# Editing a nanobody against a plasmid stabilization protein

The target was a plasmid stabilization system protein from Methanomicrobiales.

Target sequence: MTFAVLFRQSAADFLHSLPEKSQRIITAKLAILRIDPYPGSGGDKERLNTDDTEVFRLHIGRTFTAIYLIHTDRNRVEITHLMTIEQAHKRYGRL

Starting nanobody, numbered sequentially along the chain: EVQLVESGGGLVKPGGSLRLSCAASGFTFSDYAMAWFRQAPGKEREFVSAISSSGSTYYADSVKGRFTISRDNAKNSLYLQMNSLRAEDTAVYYCARPEEPGEVMLSPDGGYWGQGTLVTVSS

Computed backbone of the complex, before any changes:
Amino acid sequence: MTFAVLFRQSAADFLHSLPEKSQRIITAKLAILRIDPYPGSGGDKERLNTDDTEVFRLHIGRTFTAIYLIHTDRNRVEITHLMTIEQAHKRYGRL
Amino acid sequence: EVQLVESGGGLVKPGGSLRLSCAASGFTFSDYAMAWFRQAPGKEREFVSAISSSGSTYYADSVKGRFTISRDNAKNSLYLQMNSLRAEDTAVYYCARPEEPGEVMLSPDGGYWGQGTLVTVSS
């Protein structure tokens, strides 16, 4: 089973503000969410402690973080935010 | 019913230009981002360009500076102006819309698609 990976405009804007090399690295890492968007033994995916239902985080190398929702009833992953680790710390405290 | 109909493809020599159009119907066009994708023989469908409902534009690096995406909300139409065409631009070009307002299609996952229009760049 595979998931469609979709971007909110803010995440698309961030991605396309980056150098091509960074865009390729992020896109390659996000591709794992097509196969398995749920946290597991690898530690790079984590459910966030928020007031929202199921909000997740994916660490991309040591530099970037993607915030996403899983819509299991439609097999969709929605990338709501893409940011640097520093931005994520500021917004969510320590992630 | 969402319908997307591409046109404007054809045969063109390297260095030439083409303008693709996509006529959209069955939804409120101005509420959605729109995108162009392409599929060359033997390759997977790849991102070319997108334009948000607010007019922000996105381009694959391979087409930046040569292609220009635009939209006309009054005519429910999406356009792709392709200049300085190269043999590697040969592909079937697809118009696409994401499933939801506020989404931008940067990959060929999901959404609604036209039937495609063939662009051939050859001497």
């Amino acid at each position: 089973m595979t998931f469609a990976v979709l971007f909110r405009q803010s995440a698309a804007d961030f991605l396309h503000s980056l150098p091509e090399k960074s865009q390729r690295i992020i896109t390659a890492k996000l591709a794992i969410l097509r196969i398995d968007p749920y946290p597991g033994s690898g530690g790079d995916k984590e459910r966030l402690n928020t007031d929202d239902t199921e909000v997740f985080r994916l660490h991309i190398g040591r530099t970037f973080t993607a915030i996403y929702l899983i819509h299991t009833d439609r097999n969709r992953v929605e990338i709501t935010h893409l940011m640097t680790i520093e931005q994520a710390h500021k917004r969510y405290g320590r992630l | 019913e969402v319908q997307l109909v591409e046109s404007g493809g054809g045969l063109v020599k390297p260095g030439g230009s083409l303008r693709l159009s996509c006529a959209a119907s069955g939804f409120t066009f101005s509420d959605y981002a729109m995108a162009w994708f392409r599929q060359a023989p033997g390759k997977e469908r790849e991102f070319v360009s997108a334009i948000s409902s607010s007019g922000s534009t996105y381009y694959a690096d391979s087409v930046k500076g040569r292609f220009t995406i635009s939209r006309d909300n009054a005519k429910n139409s999406l356009y792709l102006q392709m200049n300085s065409l190269r043999a590697e631009d040969t592909a079937v070009y697809y118009c696409a819309r994401p499933e939801e307002p506020g989404e931008v299609m940067l990959s060929p996952d999901g959404g609604y698609w036209g039937q495609g229009t063939l662009v051939t760049v050859s001497s």

All structures were predicted, and every effect on binding was computed from them rather than measured.

## Step 1: S56D and E99L

Pairing S56D in CDR2 with E99L in CDR3 gave a poorer predicted binder than the starting design, which was the first template. The binder's Ser56 had only grazed target Gln9 and Asp13, whereas its Glu99 had rested against target Arg76 in a salt bridge. The variant could not be placed reliably on the target. Leucine cannot form that bridge, a plausible cause, although the two edits were not separated.

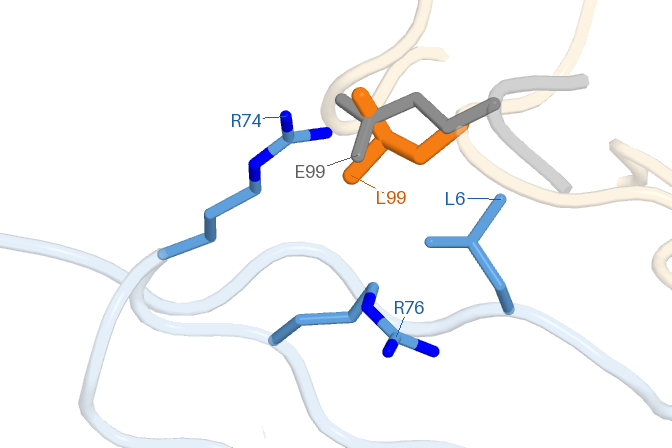
E99L near target Leu6, Arg74 and Arg76, with the old side chain gray, the new one orange and target residues blue. These views use one predicted model apiece and draw its polar contacts as dashes; a bond that most other predictions lack is treated as absent in the text.

## Step 2: E99L and E103G

With E99L and E103G, both in CDR3, predicted affinity fell sharply. Like Glu99, the binder's Glu103 had formed a salt bridge with target Arg76, and it had also lain against target Leu6. The edits removed both acidic partners of that arginine, and no convincing bound arrangement emerged.

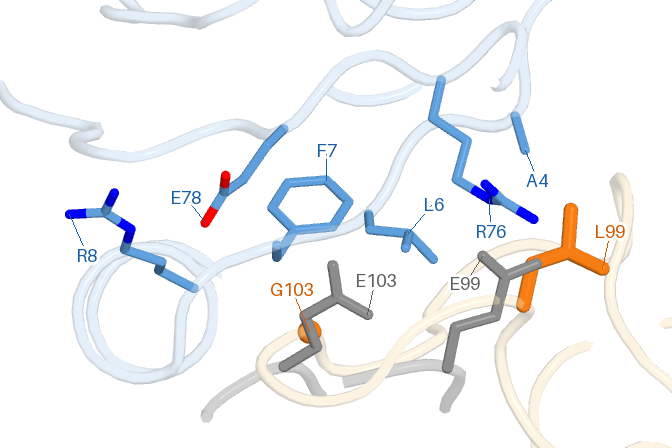
E103G and E99L, with target Leu6, Arg8, Arg76 and Glu78 among the residues shown.

## Step 3: E103G

E103G alone made the nanobody far less likely to bind, by the model. Its placement was again uncertain, even with binder Glu99 intact. Glycine has no side chain to cover target Leu6 or pair with Arg76, and it makes a loop more flexible. Any of these differences could have contributed.

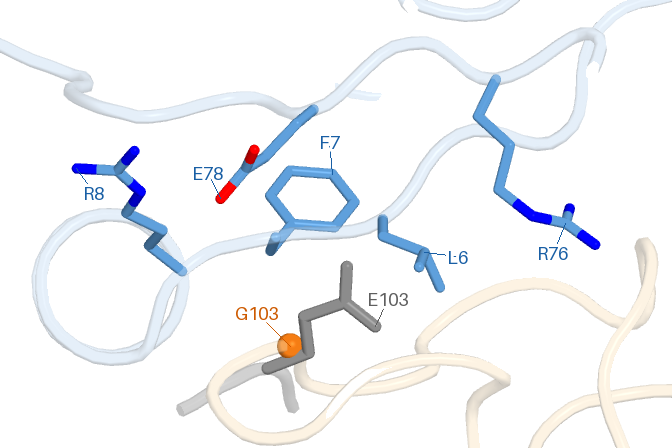
E103G beside target Leu6, Phe7, Arg8, Arg76 and Glu78.

## Step 4: E99V

The single edit E99V brought a predicted loss. Short, nonpolar valine could not reproduce the glutamate's salt bridge to target Arg76, and the modelled complex was unreliable. This suggested that the starting design depended on an acid at binder position 99.

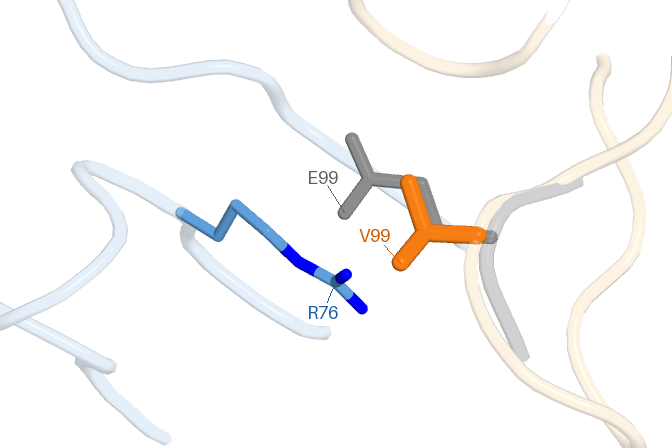
E99V next to target Arg76.

## Step 5: E99R

E99R was predicted to weaken binding greatly. It put a positive charge where a negative one had faced target Arg76, and no trustworthy binding geometry remained. The loss exceeded that with valine, as would be expected if repulsion were added to a missing attraction.

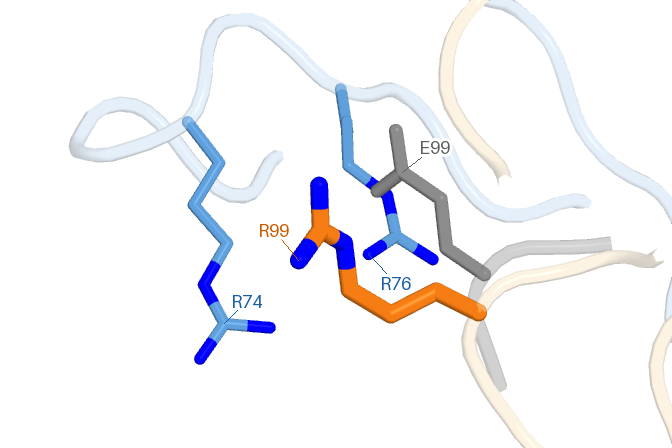
E99R with target Arg74 and Arg76.

## Step 6: S52G and E99R

Combining S52G in CDR2 with E99R produced a large predicted loss, so the starting design remained the template. Glycine removed the binder side chain that had touched target Gln9, and the complex was too uncertain for new contacts to be read. Since E99R alone had done comparable harm, little could be learned about S52G.

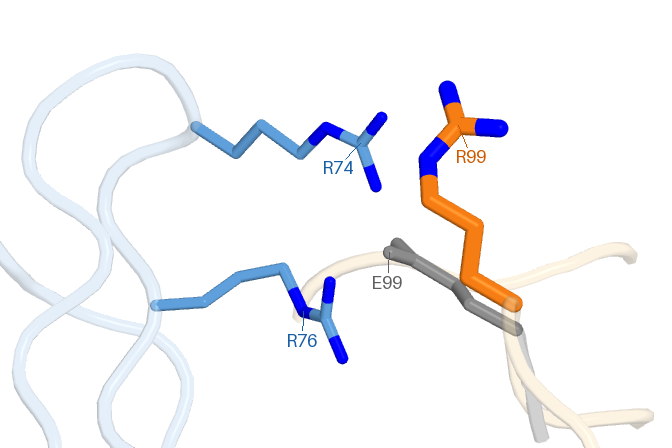
The E99R edit near target Arg74 and Arg76.

## Step 7: P101E

P101E left predicted affinity essentially unchanged and was not kept. Neither proline nor glutamate at this CDR3 position made a lasting contact with the target. An extra acid apparently offered nothing without a partner, even in a loop that bound arginines elsewhere.

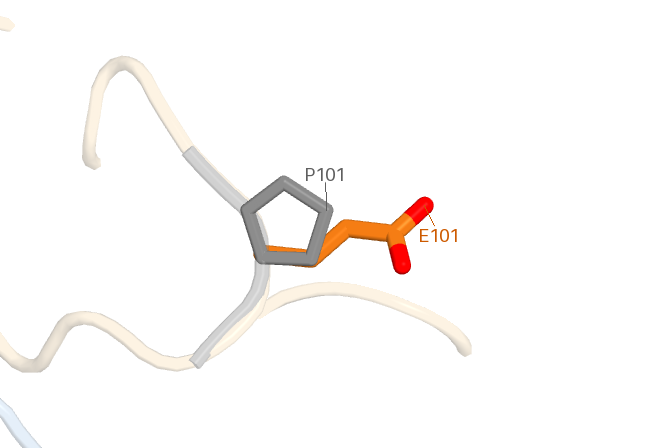
P101E, with no target residue close enough to be drawn.

## Step 8: S54D and S107F

S54D in CDR2 and S107F in CDR3 together gave a predicted gain, and this design became the template. The binder's Asp54 hydrogen-bonded to target Gln9, as the serine had. At binder position 107, a hydrogen bond to the backbone of target Val5 gave way to an aromatic ring nestled among target Val5, Phe7, Thr27, Leu30, Ala31 and Arg34. Binder Asp109 also lost its hydrogen bond to that backbone.

Covering this largely nonpolar patch between strand and helix probably outweighed the lost bonds. The contacts pointed toward the phenylalanine, but neither edit was tested alone, so the gain belonged to the pair.

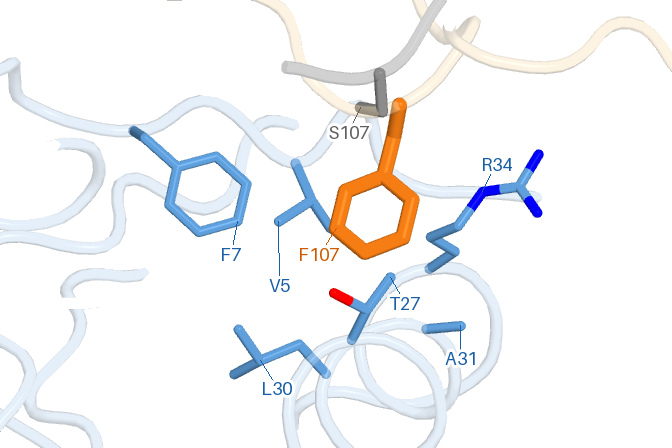
S107F among target Val5, Phe7, Thr27, Leu30, Ala31 and Arg34.

## Step 9: L106V

After L106V in CDR3, the nanobody was about as likely to bind, by the model, and the template kept its leucine. Binder Leu106 had touched target Phe7, Ala12 and His16, while valine touched Phe7 and Leu15. Elsewhere, binder Phe47 came against target His16, and binder Asp61 lost a salt bridge to target Arg24. These shifts may have roughly cancelled.

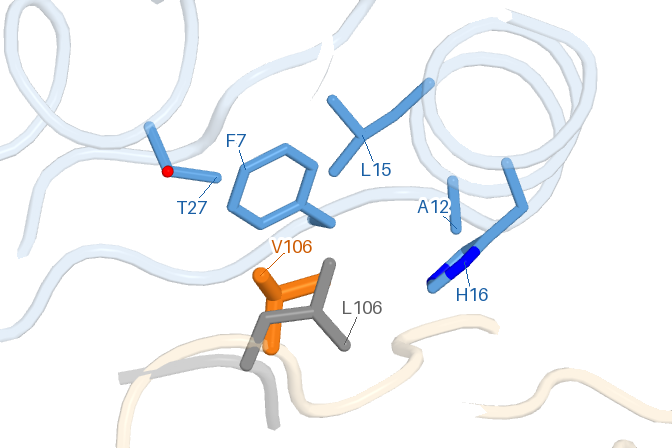
L106V with target Phe7, Ala12, Leu15, His16 and Thr27.

## Step 10: E103L

Predicted affinity rose with E103L, which was carried into the template. Leucine gave up the salt bridge to target Arg76 but stayed against target Leu6 and added contact with Arg8 and Glu78. The binder's Glu100 now leaned on target Arg76 and formed a salt bridge with it, while binder Val104 lost contact with target Gln9.

Set beside the glycine result, this implied that position 103 needed a side chain to cover the target's strands more than it needed a charge, at least when a neighbouring acid could serve the arginine.

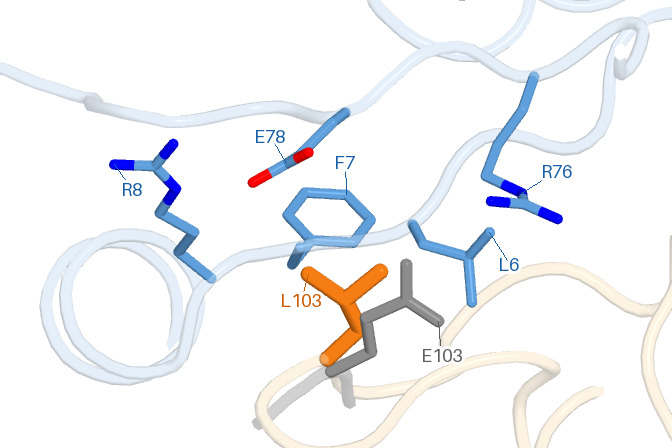
E103L beside target Leu6, Phe7, Arg8, Arg76 and Glu78.

## Step 11: D54E and L103Y

The pair D54E and L103Y was predicted to weaken binding and was set aside. Binder Glu54 preserved the hydrogen bond to target Gln9. Tyrosine retained the leucine's contacts, reached target Phe7 and hydrogen-bonded to target Glu78, but binder Glu100 no longer sat snugly against target Arg76. This step alone could not show which edit was responsible.

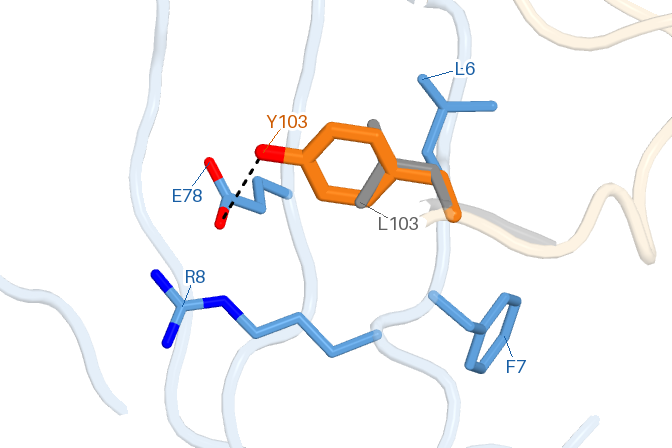
L103Y with target Leu6, Phe7, Arg8 and Glu78.

## Step 12: S52L

S52L made a poorer predicted binder than the template. The binder's Ser52 had only brushed target Gln9, whereas leucine pressed against it, and binder Glu100 again lost its close fit with target Arg76. A bulky nonpolar group may have been ill suited to a glutamine already hydrogen-bonded to CDR2.

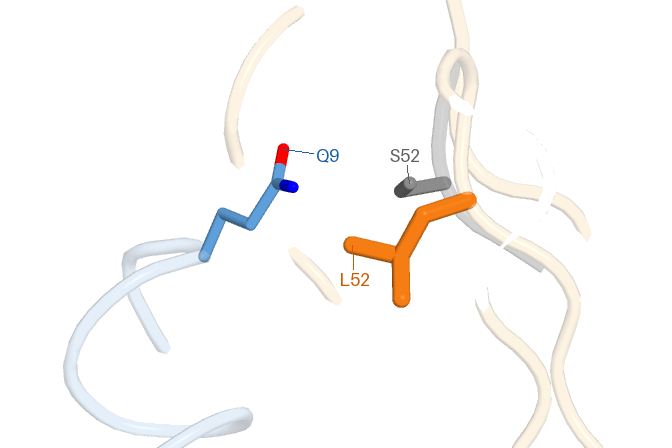
S52L next to target Gln9.

## Step 13: V104M

V104M in CDR3 yielded neither a predicted gain nor a loss, and valine stayed. The main-chain hydrogen bond to target Phe7 survived, while the side chain's contact moved from target Ala12 to Gln9. Binder Met105 picked up target Leu6, and binder Leu106 let go of target His16. A bond between backbones needs no particular side chain, which may partly explain the tolerance.

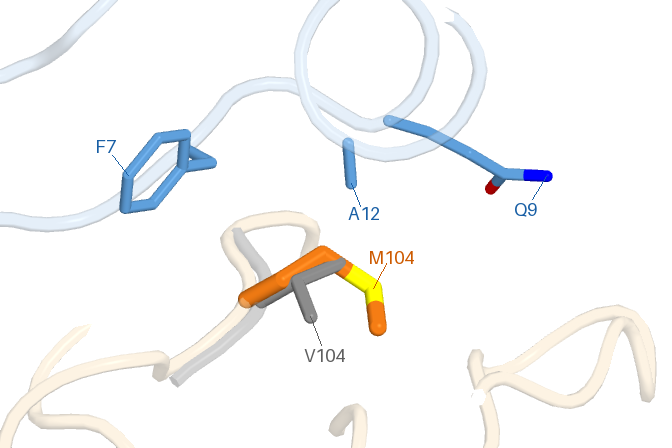
V104M near target Phe7, Gln9 and Ala12.

## Step 14: Y58L and V104D

When Y58L in CDR2 was joined with V104D, predicted affinity fell steeply. Binder Tyr58 had lain along target Ala12, Asp13 and His16 and hydrogen-bonded to Asp13. Leucine kept only the His16 contact, and binder Leu106 lost its own contact with that histidine.

Binder Asp104 retained the backbone bond to target Phe7 but set a charge against nonpolar Ala12. Both the thinner coverage of the helix and the cost of stripping water from a carboxylate were plausible causes, and they could not be told apart.

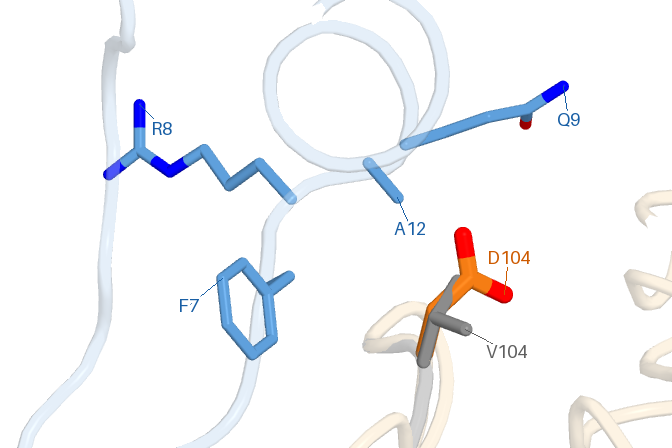
V104D near target Phe7, Arg8, Gln9 and Ala12.

## Step 15: L103Y

On its own, L103Y left the nanobody less likely to bind, by the model, so D54E was not needed for a loss. Tyrosine again added contact with target Phe7 and a hydrogen bond to Glu78, and binder Val104 regained target Gln9. Binder Glu100, however, lost its packing against target Arg76. The large ring may have disturbed the loop's fit by more than its new contacts repaid.

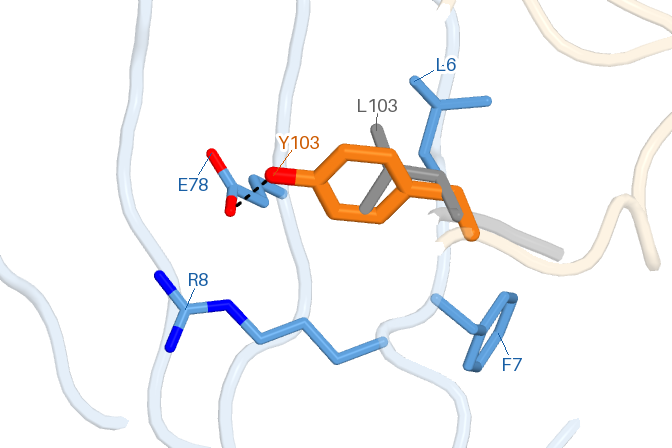
L103Y beside target Leu6, Phe7, Arg8 and Glu78.

## Step 16: S52A and L103V

With S52A and L103V, predicted affinity held about level, and the template stood. Binder Ala52 skimmed target Gln9 much as serine had. Binder Val103 kept target Leu6 and Glu78 and exchanged Arg8 for Phe7. The packing of binder Glu100 against target Arg76 disappeared here too, so that change alone was a weak explanation for the earlier predicted losses.

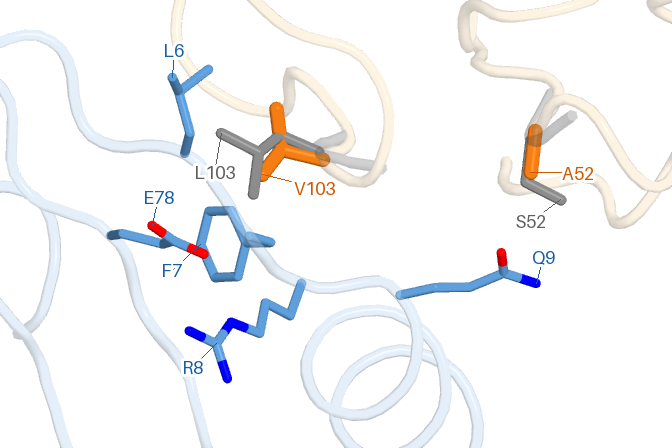
L103V and S52A with target Leu6, Phe7, Arg8, Gln9 and Glu78.

## The final design: S54D, E103L and S107F

The best design was the template from step 10. It was a far better predicted binder than the starting nanobody, although confidence in its modelled interface was only moderate.

Final sequence: EVQLVESGGGLVKPGGSLRLSCAASGFTFSDYAMAWFRQAPGKEREFVSAISSDGSTYYADSVKGRFTISRDNAKNSLYLQMNSLRAEDTAVYYCARPEEPGLVMLFPDGGYWGQGTLVTVSS

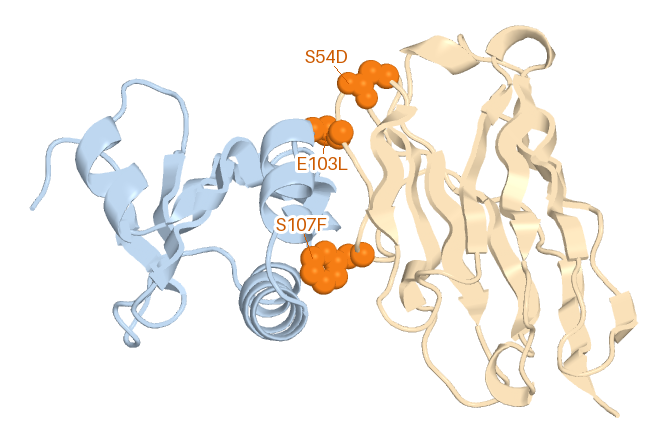
The whole final complex, with the target pale blue, the binder pale orange and the side chains changed by S54D, E103L and S107F as orange spheres.

## What this target wanted from a binder

The predictions favored a CDR3 that laid nonpolar side chains over the target. Binder Phe107, gained together with Asp54, covered the patch around target Val5, Phe7 and Leu30. Binder position 103 suited a medium-sized aliphatic residue against target Leu6: leucine, or valine when paired with S52A. Position 104 bonded to the target's backbone and accepted valine or methionine, while 106 accepted leucine or valine.

Around this core, the favored design paired binder Glu100 with target Arg74 and Arg76, and binder Asp109 with target Arg34, though neither acid was edited. Binder Glu99 mattered in the starting design but was not among the final contacts. In CDR2, Asp54 and Ser56 hydrogen-bonded to target Gln9, and the binder's Tyr58 lay along the adjoining helix.

The predictions argued against valine and especially arginine at binder position 99, glycine or tyrosine at 103, leucine at 52, and the combination of Y58L with V104D. They favored side chains matched in size and polarity to the local surface, and extra contacts alone did not ensure a predicted gain.